# Designing an antibody Fv against a Streptoalloteichus RimJ/RimL family protein N-acetyltransferase

Target sequence: MPVPELLTPRLRLRPLTPADADPLYELLRHPDAARFLPFPVTRELVRDHVEELLAADNPDGLGSYSWEDRETGEFVGHGDLRPCEETGDGRVEMGWYLLSARQGRGLATEAARAVLDHAYGTVGVDQVIALVHEENEPSVRIARRLGFVEESRGTYYGGPHILFARSGDD

Starting VH and VL, each numbered sequentially: VH: QVQLQQPGAELVKPGASVKLSCKASGYTFIFKPMNWVKQRPGQGLEWIGNVYPLSGKTNYNEKFKNKATLTVDTSSSTAYMQLSSLTSDDSAFYYCVRGGGGKDIYWGQGTLVTVSA VL: EIVMTQAAPSVPVTPGESVSISCRSSKSLKRFKRNNELNWFLQRPGQSPQLLIYRASKRFSGVPDRFSGSGSETAFTLRTSRVEAEDVGVYYCMQSLNFPLTFGSGTKLELK

All structures and changes in binding described here were predicted by computation, and none was checked by measurement.

## VL N98D

Predicted affinity fell with VL N98D. In the starting design, the first reference, this CDR-L3 asparagine hydrogen-bonded to the backbone of target D89. The variant could not be placed reliably on the target, though repulsion between neighbouring aspartates is a plausible cause.

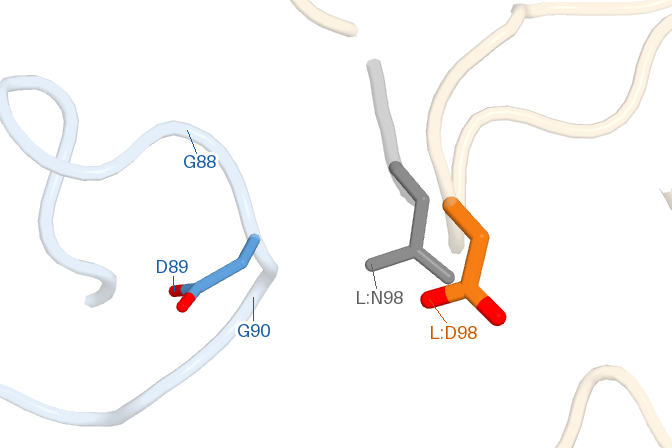
VL N98D beside target G88, D89 and G90, with the old side chain gray, the new one orange and the target blue. Each close-up shows one of several predicted models, with close polar atoms joined by dashes; the text counts only contacts that most of the models share.

## VH F31E

VH F31E made the modelled interface deteriorate sharply. The CDR-H1 phenylalanine had rested against target F39, D48, H49 and E52. No dependable binding geometry emerged for the variant, but exchanging a broad ring for a negative charge probably suited this acidic patch poorly.

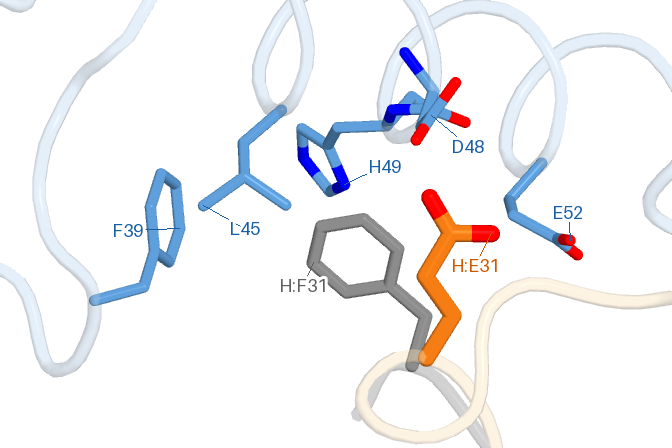
VH F31E, overlaid on the earlier design's pose, near target F39, D48, H49 and E52.

## VH Y52K

With VH Y52K, in CDR-H2, predicted affinity fell. Lysine kept tyrosine's packing and backbone hydrogen bond with target E85 and also reached E86, where VH K57 traded packing for a backbone hydrogen bond. Neither glutamate formed a salt bridge with the new lysine, and the contacts left the decline unexplained.

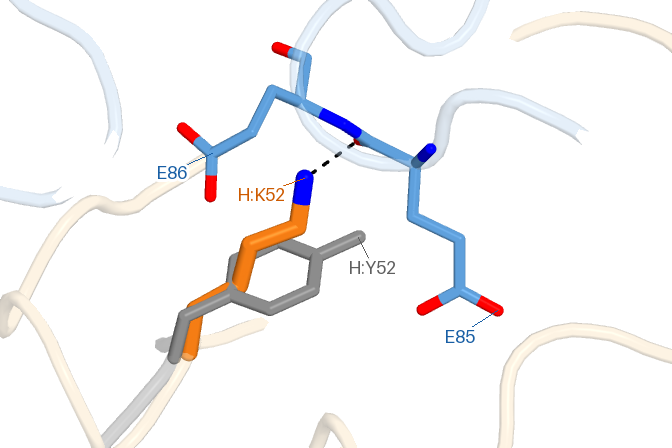
VH Y52K beside target E85 and E86.

## VL R31L

The replacement VL R31L lowered predicted affinity. The CDR-L1 arginine had touched target G90 and hydrogen-bonded to its backbone. Leucine, whose side chain cannot form such bonds, kept only the packing, so the loss may have reflected a polar contact removed with nothing gained in return.

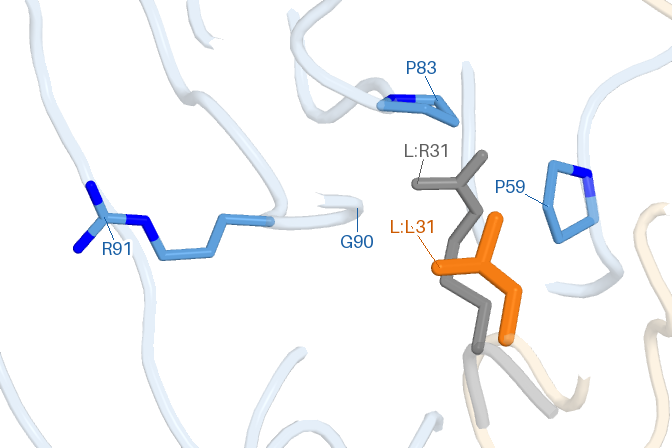
VL R31L near target P59, P83, G90 and R91.

## VL F99Y

VL F99Y left predicted affinity about the same, and the reference stayed. Both CDR-L3 rings lay against target G88, with a hydrogen bond joining the backbones. The added hydroxyl found no partner, and VL R31 lost its bond to target G90.

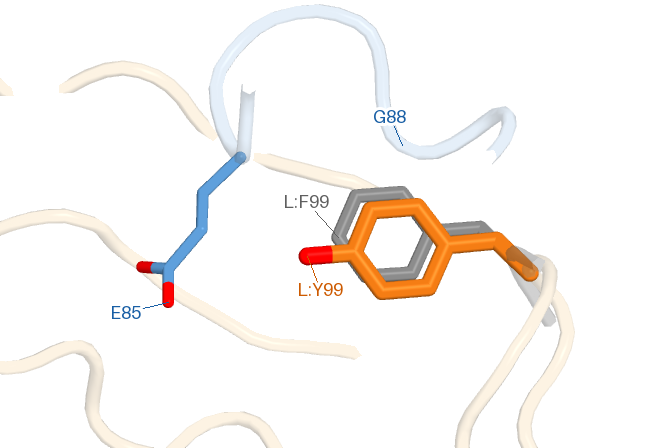
VL F99Y near target E85 and G88.

## VH F31Y and VL N35D

Combining VH F31Y with VL N35D brought a large fall in predicted affinity. The first added a hydroxyl to the ring lying on target F39, D48, H49 and E52; the second put a negative charge where CDR-L1 met target P59. The resulting complex was too uncertain to interpret, and either replacement could have been responsible.

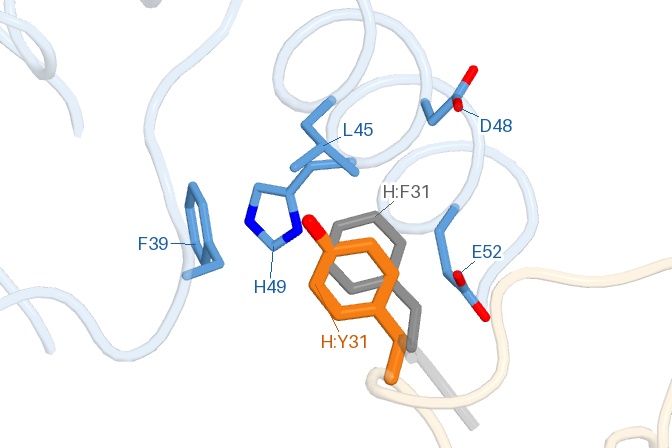
VH F31Y near target F39, L45, D48, H49 and E52.

## VH Y52H

The modelled interface improved with VH Y52H, which became the reference. Histidine only grazed target E85, giving up tyrosine's hydrogen bond. However, VH P33 now packed against E85, and VL L97 met target G90 through packing and a bond between backbones. The smaller ring may have let neighbouring loops settle closer.

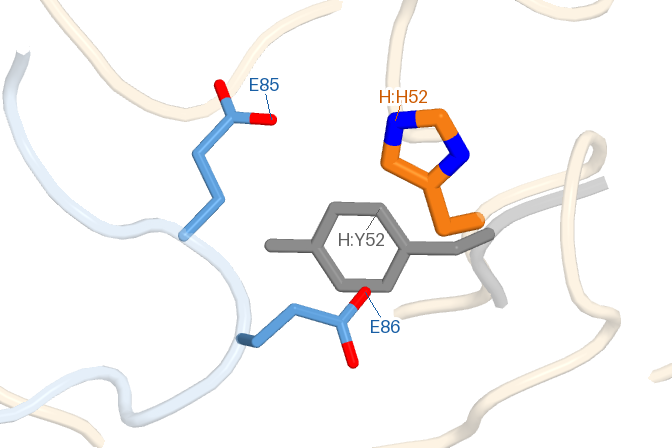
VH Y52H beside target E85 and E86.

## VL F99Y with VH H52 in place

On the new reference, VL F99Y raised predicted affinity greatly and was carried forward. Tyrosine kept phenylalanine's packing and backbone bond with target G88 but no longer touched T87, while VL N98 lost its bond to target D89. These contacts did not account for the gain. The same replacement had been neutral alongside VH Y52, so its effect appeared to depend on context.

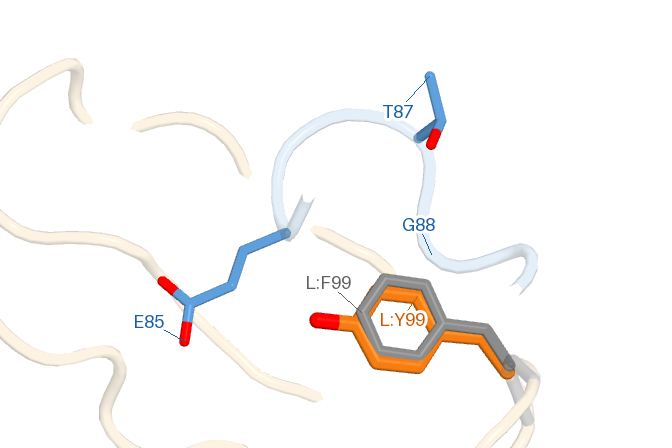
VL F99Y near target E85, T87 and G88.

## VH T28I and VL F32T

Predicted affinity rose with VH T28I and VL F32T, and the pair joined the reference. In CDR-H1, isoleucine packed against target D48 as threonine had. In CDR-L1, phenylalanine had covered target P59, L62, V123 and V125; threonine kept V123 and hydrogen-bonded to D60.

Next door, VL K33 gained backbone-to-backbone bonds with target V123 and G124, while VL Y54 eased away from target D57. A smaller residue may have allowed the main chains to meet, although neither replacement was tested alone.

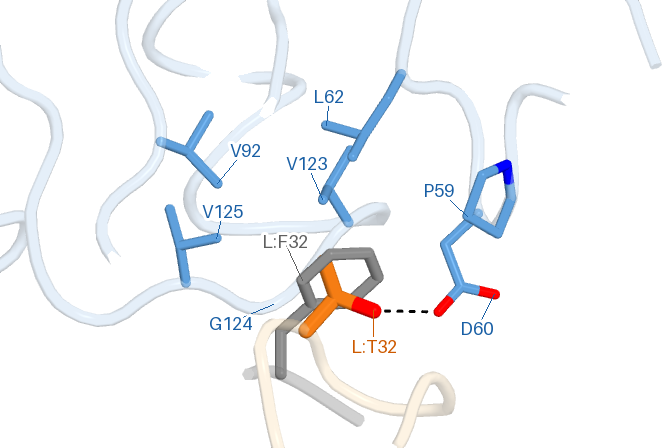
VL F32T among target P59, D60, L62, V123, G124 and V125.

## VL R31L with VL T32 in place

This time VL R31L made little difference to predicted affinity and was not kept. Arginine had come to pack on target P83 and V92 while bonding to G90. Leucine lost that bond, and VL K33 lost its bond to target G124, but leucine touched P59 as well as P83 and V92. This nonpolar packing, absent in the earlier attempt, may have compensated.

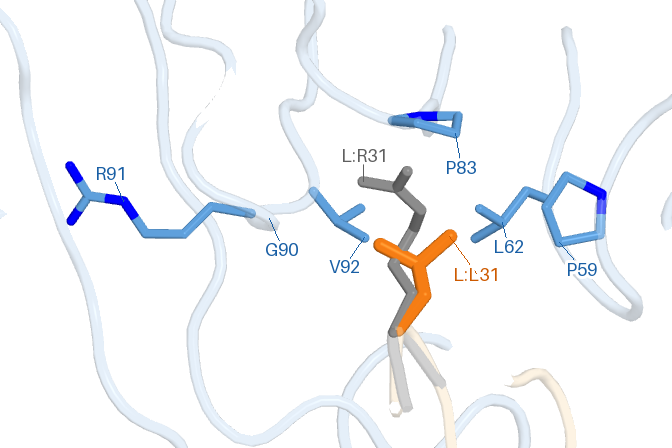
VL R31L near target P59, P83, G90 and V92.

## VL R31L and VL N98Q

Together, VL R31L and VL N98Q left the modelled interface about as good as the reference. Leucine again met target P59, P83 and V92. Glutamine retained asparagine's packing on target D89 but lacked its bond to the G90 backbone, suggesting that this bond was dispensable.

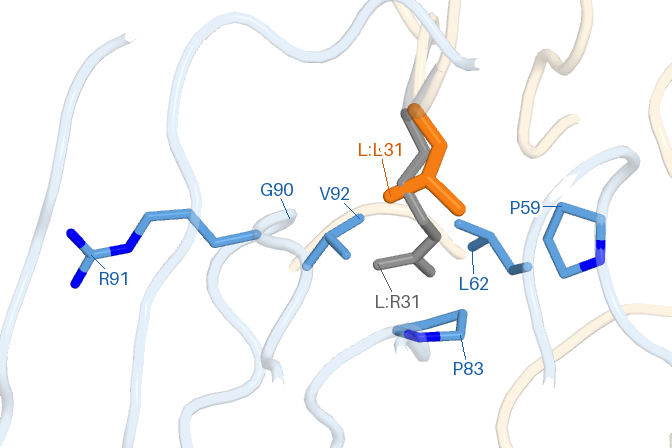
VL R31L near target P59, L62, P83, G90 and V92.

## VH K103R

Predicted affinity held steady with VH K103R. This CDR-H3 arginine lay against target D57, like the lysine before it, and added a hydrogen bond to the backbone of target A55. The extra bond brought no evident benefit, and lysine stayed.

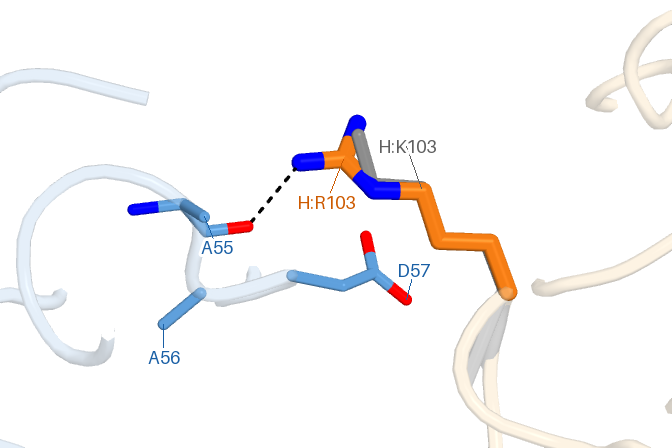
VH K103R beside target A55, A56 and D57.

## VH S55N and VL Y54F

The variant carrying VH S55N and VL Y54F matched the reference in predicted affinity and was set aside. In CDR-H2, serine had packed on target Y157, whereas asparagine merely brushed E86, Y157 and G158. The VL framework ring skimmed target D57 with or without its hydroxyl. Both positions seemed peripheral.

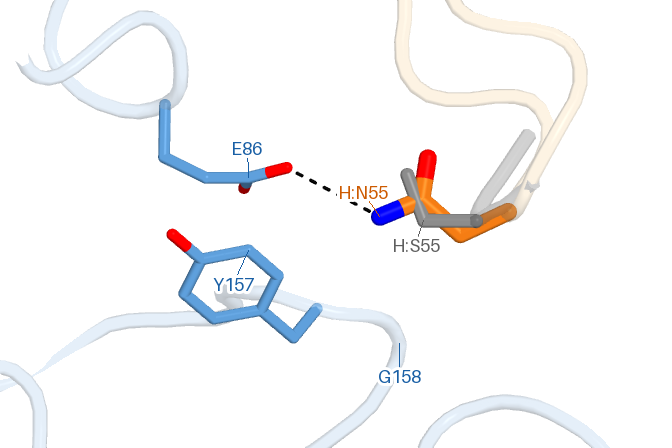
VH S55N near target E86, Y157 and G158.

## VH K103R and VL T32Y

The modelled interface deteriorated greatly with VH K103R and VL T32Y. Arginine bonded to target A55 and formed a salt bridge with D57. Tyrosine spread over target P59, L62, V123 and V125 and bonded to the D60 backbone, but VL K33 lost its backbone pairing with target V123 and G124.

Because VH K103R alone had been neutral, tyrosine was the likelier cause. Like the original phenylalanine, its ring may have held the main chains apart.

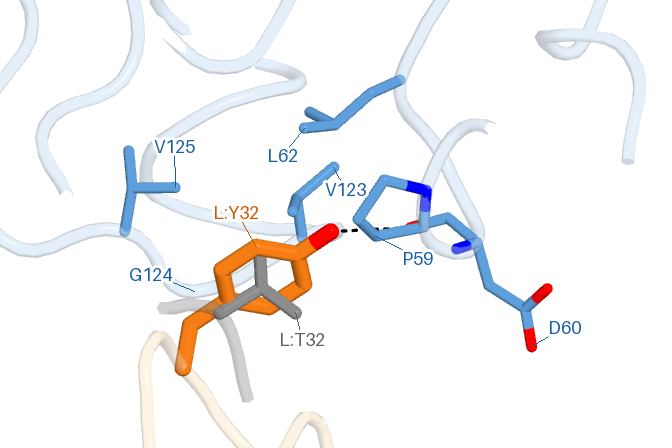
VL T32Y among target P59, D60, L62, V123, G124 and V125.

## VH F31Y and VL Y54K

Predicted affinity dropped steeply with VH F31Y and VL Y54K. Tyrosine kept the contacts with target D48, H49 and E52 but exchanged packing on L45 for a bond to its backbone. Lysine turned a glancing contact with target D57 into a salt bridge, yet VH D104 came close to that same negative charge, and VL K33 lost its bond to target G124.

Both variants containing VH F31Y fared much worse, casting suspicion on the hydroxyl without isolating it.

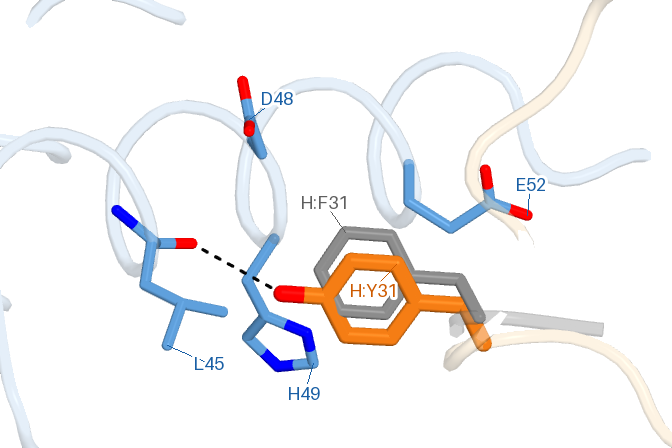
VH F31Y beside target L45, D48, H49 and E52.

## VH K57R and VL R31N

Pairing VH K57R with VL R31N lowered predicted affinity. The CDR-H2 arginine kept lysine's packing on target E86, reached Y156 and bonded to the backbones of E86 and T155. Asparagine gave up the packing on target P83 and the bond to G90, making only faint contact with G90, V92 and V125. That retreat may have outweighed the gains, though the two effects were not separated.

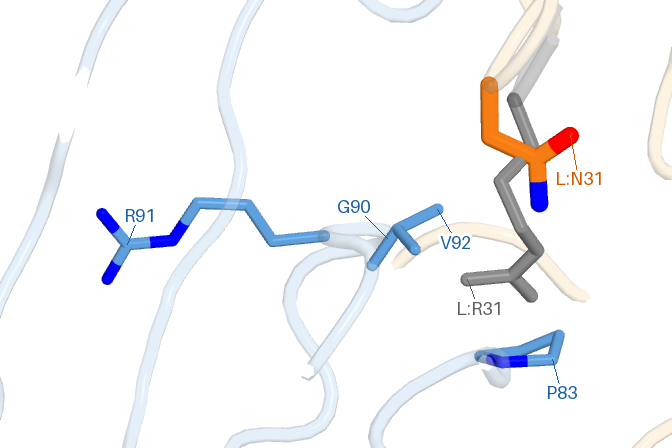
VL R31N near target P83, G90, R91 and V92.

## VH S55K

VH S55K produced no clear shift in predicted affinity, leaving the reference unchanged. Lysine packed on target Y157 as serine had, without forming a salt bridge to nearby E86. Elsewhere, VL K33 gained a bond to the backbone of target T122.

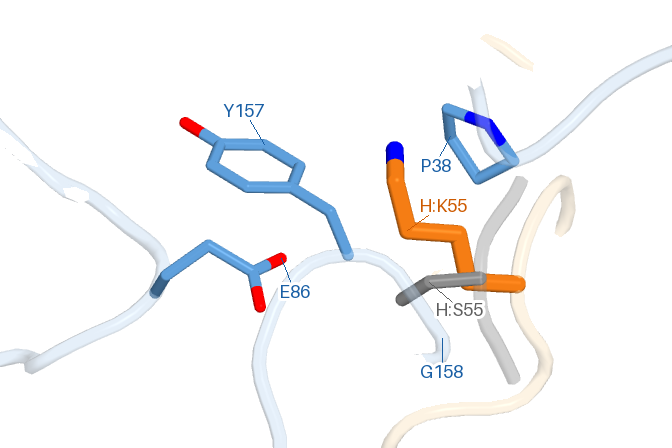
VH S55K near target P38, E86, Y157 and G158.

## The final design

The best design carried VH T28I, VH Y52H, VL F32T and VL F99Y. Its predicted affinity was far above that of the start, and its interface was modelled with confidence.

Final sequences: VH: QVQLQQPGAELVKPGASVKLSCKASGYIFIFKPMNWVKQRPGQGLEWIGNVHPLSGKTNYNEKFKNKATLTVDTSSSTAYMQLSSLTSDDSAFYYCVRGGGGKDIYWGQGTLVTVSA VL: EIVMTQAAPSVPVTPGESVSISCRSSKSLKRTKRNNELNWFLQRPGQSPQLLIYRASKRFSGVPDRFSGSGSETAFTLRTSRVEAEDVGVYYCMQSLNYPLTFGSGTKLELK

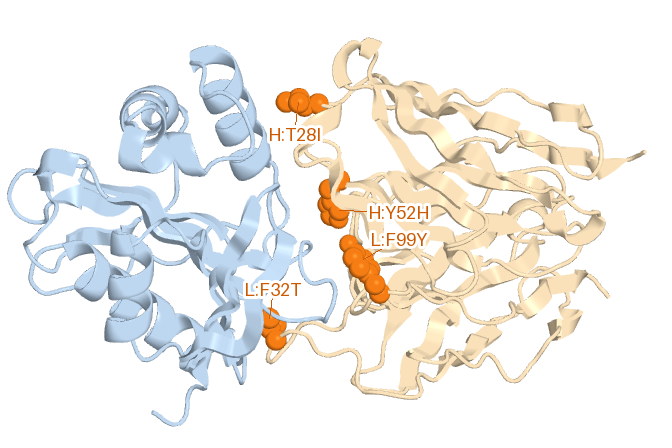
The final complex, with the target pale blue, the binder pale orange and side chains differing from the start as orange spheres.

## What this target wants from a binder

The predictions favored a close fit to the target's backbone. CDR-L3 did best with tyrosine at VL 99 against target G88, once VH 52 beside target E85 was histidine. In CDR-L1, a small polar threonine at VL 32, introduced together with VH I28, bonded to target D60 while VL K33 paired with target V123 and G124. VL 31 seemed to need enough reach to pack on target P83 and V92, which arginine or leucine supplied in the later designs.

On the target's helical patch, the models favored keeping VH F31 against L45, D48, H49 and E52. Salt bridges from VH K32 to target E52 and VL R55 to target D57 were present in both the starting and final designs, though their value went untested. VH 55 tolerated varied polar side chains, and VH 103 accepted lysine or arginine.

The predictions argued against acidic residues at VH 31 and VL 98 and against lysine at VH 52. Less certainly, they disfavored tyrosine at VH 31, a bulky ring at VL 32 and asparagine at VL 31. Extra hydrogen bonds or salt bridges were no guarantee of higher predicted affinity.